Target, the bacterial RNA-binding protein S4: MTITSCRIDKWLWAVRIFRTRSLAKEACTKGNVRLNATVAKASSQVKSGDKIAVKLKARSLDLVVLDVLEKRVGASSVVDYCLDVSPPKSTQTALPASRNTAIRDRGAGRPTKRDRRNIDKLRGR

Starting design, a minibinder of 86 residues: HMLRTILRILENIGEIHAAGDPENGPAIARLFADARAHAARNGPLSQREFDRMMAKHGIPEQYHRRYRRYMRAVNRLLRKVRAAMQ

Co-folded model of the target and the binder:
Amino acid sequence: MTITSCRIDKWLWAVRIFRTRSLAKEACTKGNVRLNATVAKASSQVKSGDKIAVKLKARSLDLVVLDVLEKRVGASSVVDYCLDVSPPKSTQTALPASRNTAIRDRGAGRPTKRDRRNIDKLRGR
Amino acid sequence: HMLRTILRILENIGEIHAAGDPENGPAIARLFADARAHAARNGPLSQREFDRMMAKHGIPEQYHRRYRRYMRAVNRLLRKVRAAMQ
Repeated sequence: MTITSCRIDKWLWAVRIFRTRSLAKEACTKGNVRLNATVAKASSQVKSGDKIAVKLKARSLDLVVLDVLEKRVGASSVVDYCLDVSPPKSTQTALPASRNTAIRDRGAGRPTKRDRRNIDKLRGR
Repeated sequence: HMLRTILRILENIGEIHAAGDPENGPAIARLFADARAHAARNGPLSQREFDRMMAKHGIPEQYHRRYRRYMRAVNRLLRKVRAAMQ
């Protein structure tokens, strides 16, 4: 009942950051999980007050451990253990590929402009 | 036994959010430092007290609901500490 620490892979699964414990372990192995700013092993021990950063494919999460647990909880109970303190959307969504890429090239030309030209060649003969 | 841990949670929230909004960062840091000091002296902070604290520090309204949620979570922990000390 009064555990004071548990494995970070178990905790991340228990609070529903990952659907399975294997996925949580994999994230640790890939270096996508930091515990108090240090890359975590799957076996790293977490305790109340710890900061956890999780890098996901679409975004990163900043989490604070409110309490530890040994079993996966329902979504409504997660708030008792895990506080998502990720800041509101950063205005620093730098998208270098998006900023200097095909959208700019395509943006000038709508499909209409491209469509008519080969037809003229076909007929024109 | 966990009061120090809870105070660290408040400090961590303040640091993360102050860094995420440099324009409002000083005010955000002051808010959570104030909340931390109150928690250390008096325990849980009522929503009315916290709302006054946010107003005092000029916290933009867009953060109020989010910060209330954080404070509710922290207050739950503070109540557990108080109960355990009895």

The site spans a patch of the target's strands and adjoining loops. Target Val64, Leu66, Leu83 and Val85 offer nonpolar surface, which continues at Pro87 and Pro88, while Lys51, Asp62 and Asp80 add charge. Binder helix 1 lays Ile9, Ile13 and Ile16 across this patch, and its Asn12 and His17 hydrogen bond to the target backbone at Gly49 and Val85, respectively. On binder helix 4, Tyr70 rests on target Leu83 and Val85 and hydrogen bonds to the backbone of Asp84.

All structures here are computed, so every effect on binding is a prediction rather than a measurement.

## Variant 1

The edits are Ile13Leu + Ala73Lys + Leu77Phe. In the starting design these binder positions touch target Val85, Leu83 and Leu66, respectively. The variant is predicted to bind worse, and the start remains the running best. Each new side chain keeps its partner, and Phe77 also reaches target Asp67. The contacts do not explain the loss, though a charged lysine beside nonpolar surface may contribute.

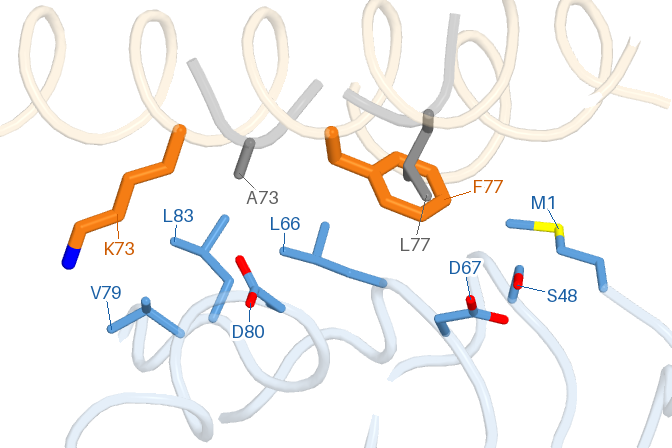
Ala73Lys and Leu77Phe near target Leu66, Asp67 and Leu83, with old side chains gray, new ones orange and target residues blue. The close-ups each come from a single predicted structure, whose polar contacts are dashed; a bond that most other predictions lack is treated as absent in the text.

## Variant 2

Arg66Leu changes a helix 4 residue that lies against target Pro88. The edit is expected to enhance affinity and is carried forward. Binder Leu66 meets the same proline. A proline ring offers hydrocarbon surface and no complementary charge, so leucine probably covers it without the cost of drawing a charged group away from water.

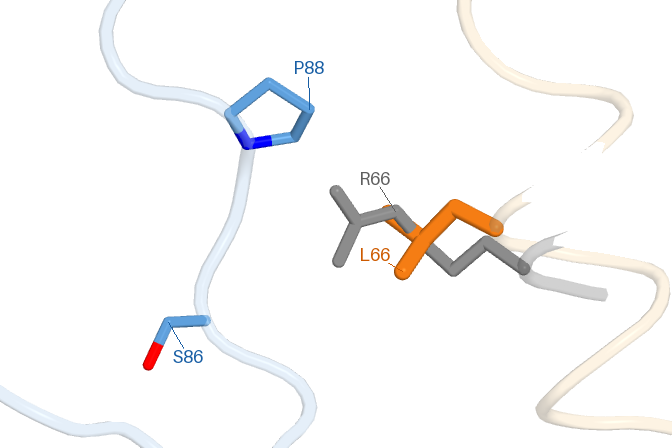
Arg66Leu beside target Ser86 and Pro88.

## Variant 3

Gln62Arg adds positive charge at a helix 4 position with no lasting target contact. Predicted binding is about the same, and the edit is not kept. Arginine finds no steady partner either, which likely explains the indifference.

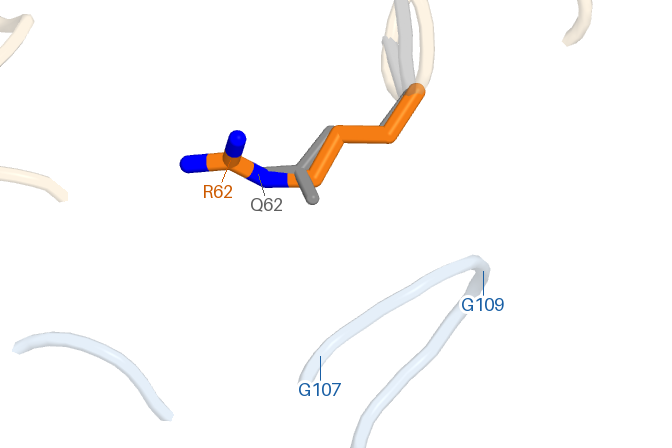
Gln62Arg near target Gly107 and Gly109, with the old binder overlaid on the new pose.

## Variant 4

Ala33Asn alters binder helix 2, where the alanine sits away from the target. The edit is expected to neither help nor hurt, so the running best stands. Asn33 is also out of reach, and the added polarity seems to be tolerated.

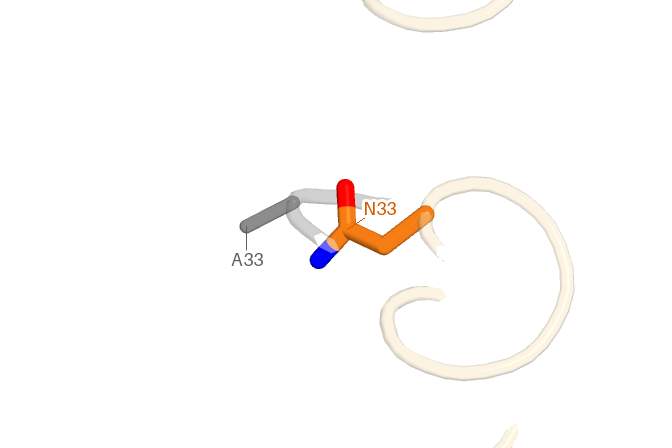
Ala33Asn, with no target residue close enough to draw.

## Variant 5

Leu66Gln puts a polar amide where the binder's leucine covers target Pro88. The variant is expected to be a weaker binder, and leucine stays. Gln66 gives up the proline contact and hydrogen bonds to the backbone of target Ser86. That bond may merely replace one to water. With leucine favored over both arginine and glutamine, nonpolar contact appears to be what counts here.

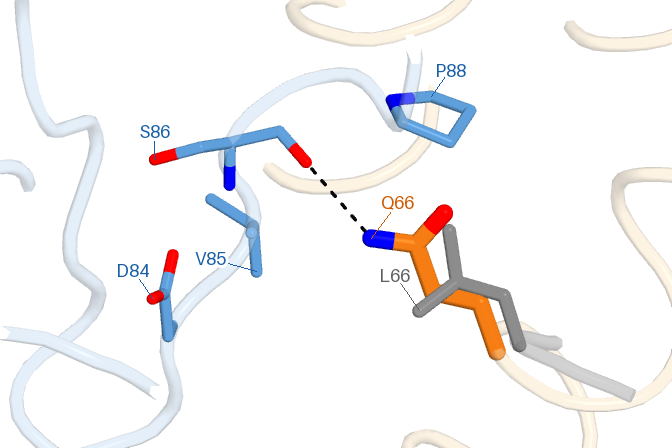
Leu66Gln with target Val85, Ser86 and Pro88.

## Variant 6

This variant combines Asn12Gln + Ile16Tyr + Arg76His. Binder Asn12 bonds to the target's Gly49 backbone and touches Lys51. Binder Ile16 nestles among target Lys51, Asp62, Val85 and Pro87, while Arg76 only grazes target Val79 and Asp80 in the running best.

Predicted binding is far weaker, and the edits are dropped. The binder shifts: Gln12 just brushes target Lys51 and Val64, Tyr16 retains only target Val85, and His76 has no steady partner. Binder Glu15 loses its salt bridge to target Lys51, and His17 loses its hold on target Val85 and Pro87. Larger side chains at closely fitted positions plausibly displace helix 1, but no edit can be blamed individually.

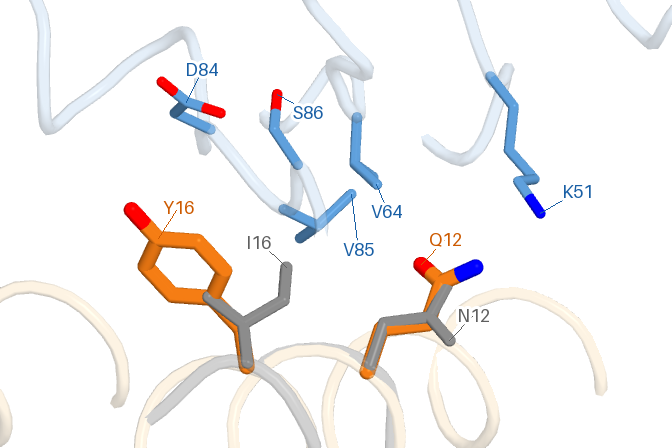
Ile16Tyr and Asn12Gln near target Lys51, Val64 and Val85, with the old binder overlaid on the new pose.

## Variant 7

Glu15Asn + Gly20Glu moves a negative charge along helix 1. Glu15 forms a salt bridge with target Lys51, and Gly20 lightly contacts target Pro87 and Gln92. Together the edits are expected to reduce affinity, and neither is kept.

Asn15 has no stable contact, although Glu20 settles against target Pro87 and binder Ala73 gains target Leu83. Binder Asn12 and Ile16 lose contact with target Lys51 and Val85, respectively, and Tyr70 loses its backbone hydrogen bond. The cost may come from this scattered loosening.

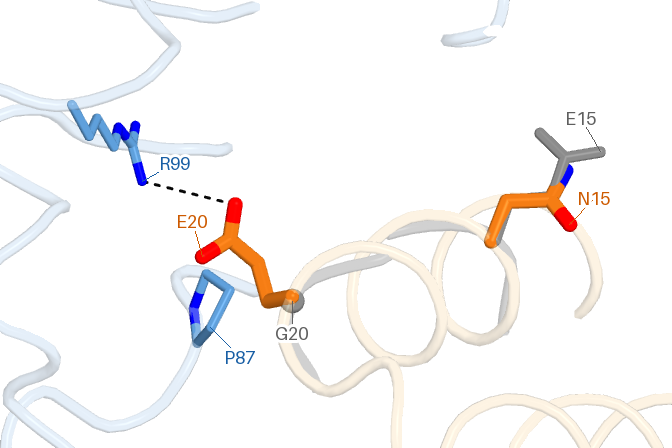
Gly20Glu and Glu15Asn with target Pro87 and Arg99, the old binder overlaid on the new pose.

## Variant 8

Gly20Leu + Arg76Val changes binder residues at the margins, the first skimming target Pro87 and Gln92, the second target Val79 and Asp80. The variant is predicted to bind much worse and is set aside. It cannot be placed reliably on the target, so there are no new contacts to interpret. Leucine might crowd the end of helix 1, and valine is a poorer helix former than arginine, but both explanations are conjecture.

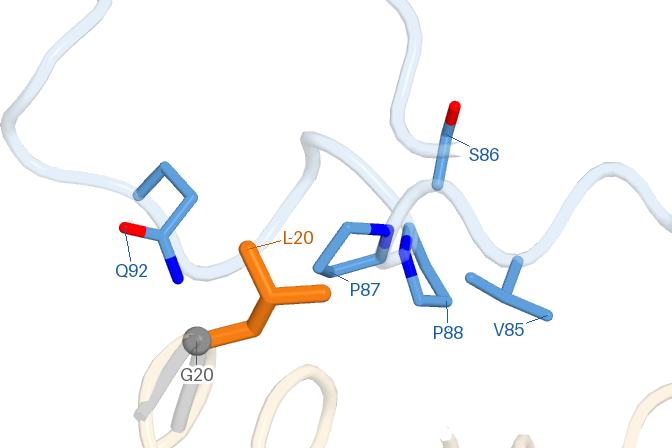
Gly20Leu near target Pro87, Pro88 and Gln92, with the variant overlaid on the earlier design's pose.

## Variant 9

The edits are His17Gln + Tyr67Phe. Binder His17 bonds to the backbone of target Val85 and touches Pro87, while Tyr67 on binder helix 4 has no persistent target contact. This variant is expected to be a much stronger binder and becomes the running best.

Gln17 keeps the backbone bond without the proline contact, and Phe67 still does not engage the target. These contacts do not account for so large a gain. Glutamine might bond with better geometry, or removing the tyrosine hydroxyl might improve the binder's own packing.

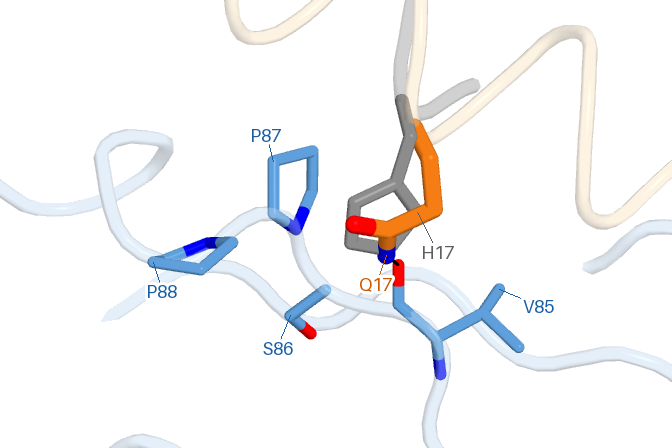
His17Gln beside target Val85, Ser86 and Pro87.

## Variant 10

In Glu11Asp + Gln47Glu + Ala73Val, the first two edits fall on helices 1 and 3, at residues without steady target partners. Ala73, on helix 4, only just reaches target Leu66 and Leu83. The combination is expected to help, and all three edits are carried forward.

Val73 now sits firmly against target Leu66, binder Asp11 and Glu47 stay off the interface, and binder Ile13 loses contact with target Val85. Fuller nonpolar contact at position 73 is a plausible reason, though that edit is not tested alone.

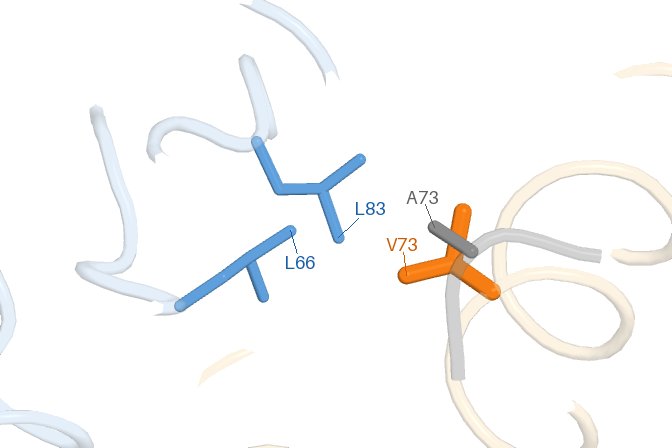
Ala73Val with target Leu66 and Leu83.

## Variant 11

Arg8Phe + Tyr63Val + Tyr70Phe edits both contacting helices. In the running best, Arg8 forms a salt bridge with target Asp50, hydrogen bonds to target Asn36 and the Gly49 backbone, and lies against that glycine, close to the like charge of target Lys47. Binder Tyr63 covers target Pro88, and Tyr70 contacts target Leu83 and Val85 while bonding to the Asp84 backbone.

Predicted binding is weaker, so the running best is unchanged. Phe8 keeps only the packing against target Gly49, Val63 scarcely reaches the proline, and Phe70 retains its nonpolar contacts without the hydrogen bond. The lost polar interactions are a likely cost, but the edits cannot be separated.

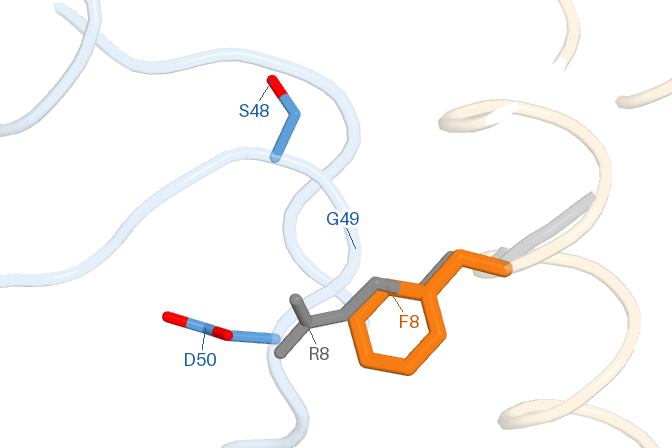
Arg8Phe near target Ser48, Gly49 and Asp50, with the old binder overlaid on the new pose.

## Variant 12

Gln17His restores the starting residue where glutamine bonds to the backbone of target Val85. The variant is predicted to bind about equally well, and Gln17 stays. Histidine makes the same bond and touches target Pro87. Elsewhere, binder Asp21 loses its contact and salt bridge with target Lys89, and Tyr70 loses its bond to target Asp84.

Either residue seems to serve at position 17. This points to Tyr67Phe as the likelier source of the gain in variant 9, although the surrounding sequence has since changed.

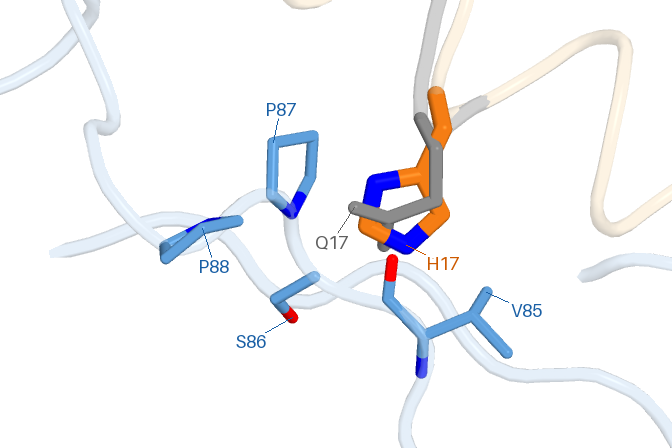
Gln17His beside target Val85, Ser86 and Pro87.

## Variant 13

Arg8Tyr + Arg72Tyr replaces two binder arginines. Arg8 engages target Asn36, Gly49 and Asp50, whereas Arg72 on helix 4 has no regular partner. The pair is expected to hurt and is not kept.

Tyr8 only leans on target Gly49, and Tyr72 picks up target Leu122. The binder shifts, and its Asp21 parts from target Lys89. As in variant 11, an aromatic ring seems a poor substitute for arginine's polar network, though the second edit may share responsibility.

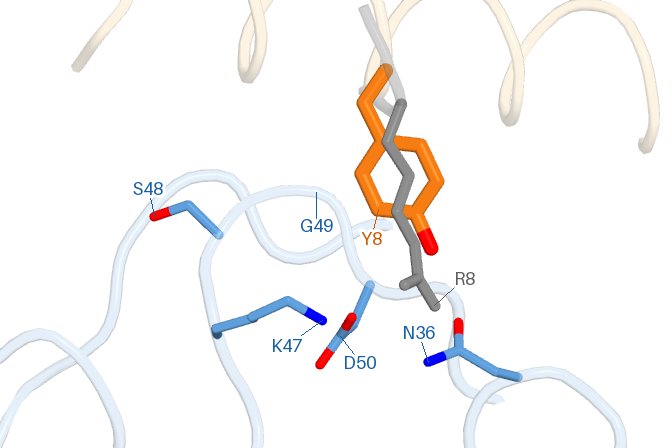
Arg8Tyr among target Asn36, Lys47, Gly49 and Asp50.

## Variant 14

Leu77Gln makes a helix 4 residue polar where it has glancing contact with target Leu66. Affinity is expected to hold roughly steady, and Leu77 is retained. Gln77 has no lasting contact, and binder Ile9 no longer touches target Gly49. The original leucine contact is probably too marginal to matter much.

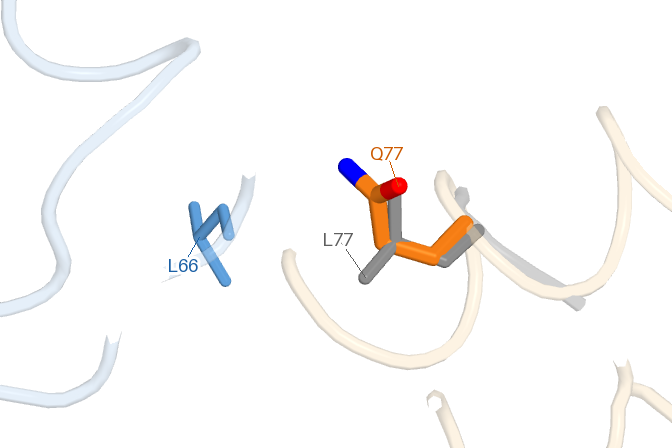
Leu77Gln next to target Leu66.

## Variant 15

Glu15Tyr replaces the helix 1 carboxylate that pairs with target Lys51. Predicted binding is essentially unchanged, so the running best keeps Glu15. Tyr15 merely brushes the lysine, and binder Ile9 loses target Gly49. The salt bridge appears dispensable, perhaps because water competes for both charges. Its loss alone is therefore unlikely to explain variant 7.

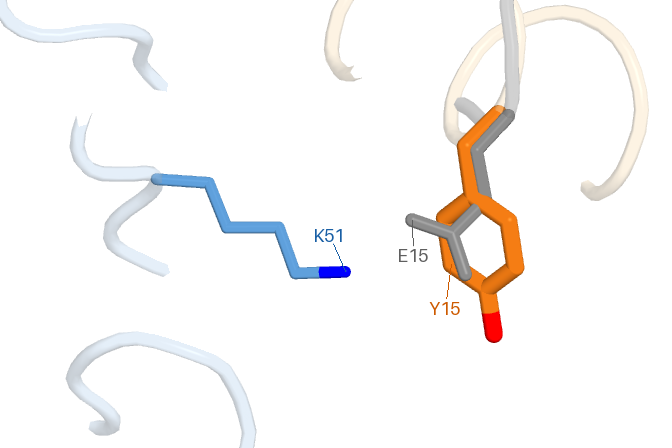
Glu15Tyr next to target Lys51.

## Variant 16

Arg8Leu + Glu15Arg + Asp21Thr changes binder residues that form salt bridges with target Asp50, Lys51 and Lys89, respectively. Arg8 also bonds to target Asn36 and Gly49. The variant is expected to be a weaker binder and is discarded.

Leu8 touches only target Gly49, Arg15 grazes target Lys51, and Thr21, in a loop, skims target Pro87 and Pro88. Binder Ile13 regains target Val85, while Tyr70 loses its backbone bond. Because the bridges from positions 15 and 21 vanish in other variants without a predicted penalty, losing Arg8 is the leading suspect. Placing arginine near the target's lysine could also contribute.

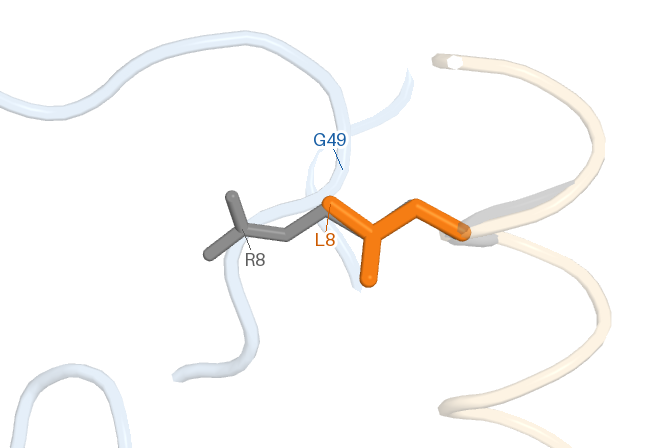
Arg8Leu at target Gly49, with the old binder overlaid on the new pose.

## Variant 17

Tyr63Asn removes a helix 4 ring that rests on target Pro88. The edit is expected to make little difference and is not adopted. Asn63 hardly reaches the proline, and binder Asp21 again separates from target Lys89. The ring seems optional, possibly because binder Leu66 still covers the same proline.

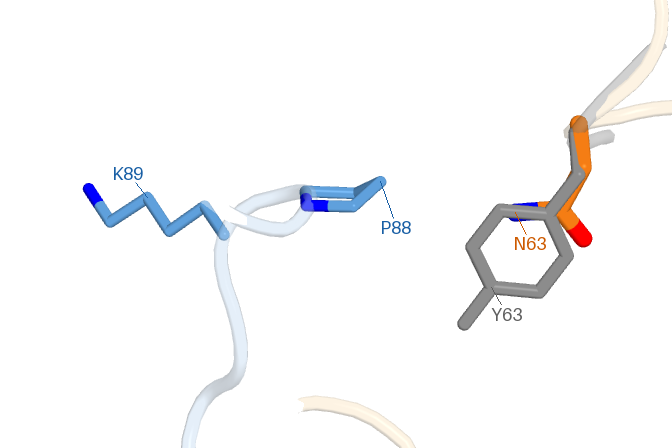
Tyr63Asn with target Pro88 and Lys89.

## The resulting design

The overall best is variant 10: HMLRTILRILDNIGEIQAAGDPENGPAIARLFADARAHAARNGPLSEREFDRMMAKHGIPEQYHRLFRRYMRVVNRLLRKVRAAMQ

It carries Glu11Asp + His17Gln + Gln47Glu + Arg66Leu + Tyr67Phe + Ala73Val. It is predicted to bind far better than the start, and its interface is modeled with confidence.

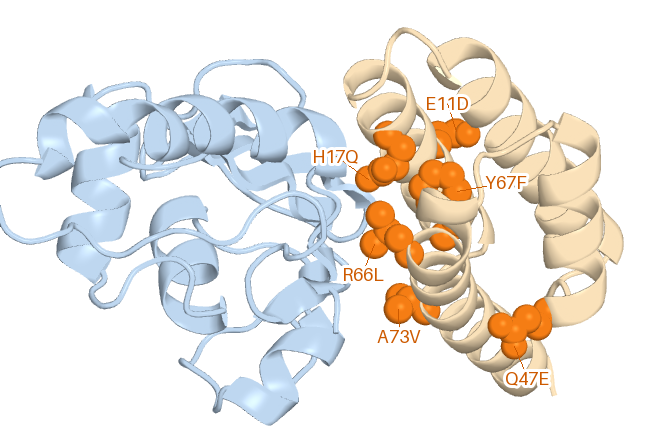
The whole final complex, with the target pale blue, the binder pale orange and side chains that differ from the start as orange spheres.

## What this target wants

The predictions favor nonpolar contact from helices 1 and 4, supported by hydrogen bonds to the target backbone. Binder Ile9, Ile13, Ile16, Tyr70 and Val73 cover the patch formed by target Val64, Leu66, Leu83, Val85 and Pro87. The clearest single preference is for leucine at binder position 66, against target Pro88. Phenylalanine at binder position 67 also appears favored, for reasons the interface does not reveal.

Among polar binder residues, the models favor Arg8 facing target Asn36, Gly49 and Asp50. Every variant replacing it is predicted to bind worse, although each has other edits too. Compact Asn12 suits the backbone of target Gly49, and either glutamine or histidine at binder position 17 serves that of target Val85. Binder positions 15, 33, 62, 63 and 77 each tolerate the single edit tried.

The predictions argue against a polar or charged residue at binder position 66, and against trading Arg8 for an aromatic or aliphatic side chain. Added bulk at binder positions 12, 16 and 20 also calls for caution, bearing in mind that both of the largest predicted losses replace binder Arg76 as well.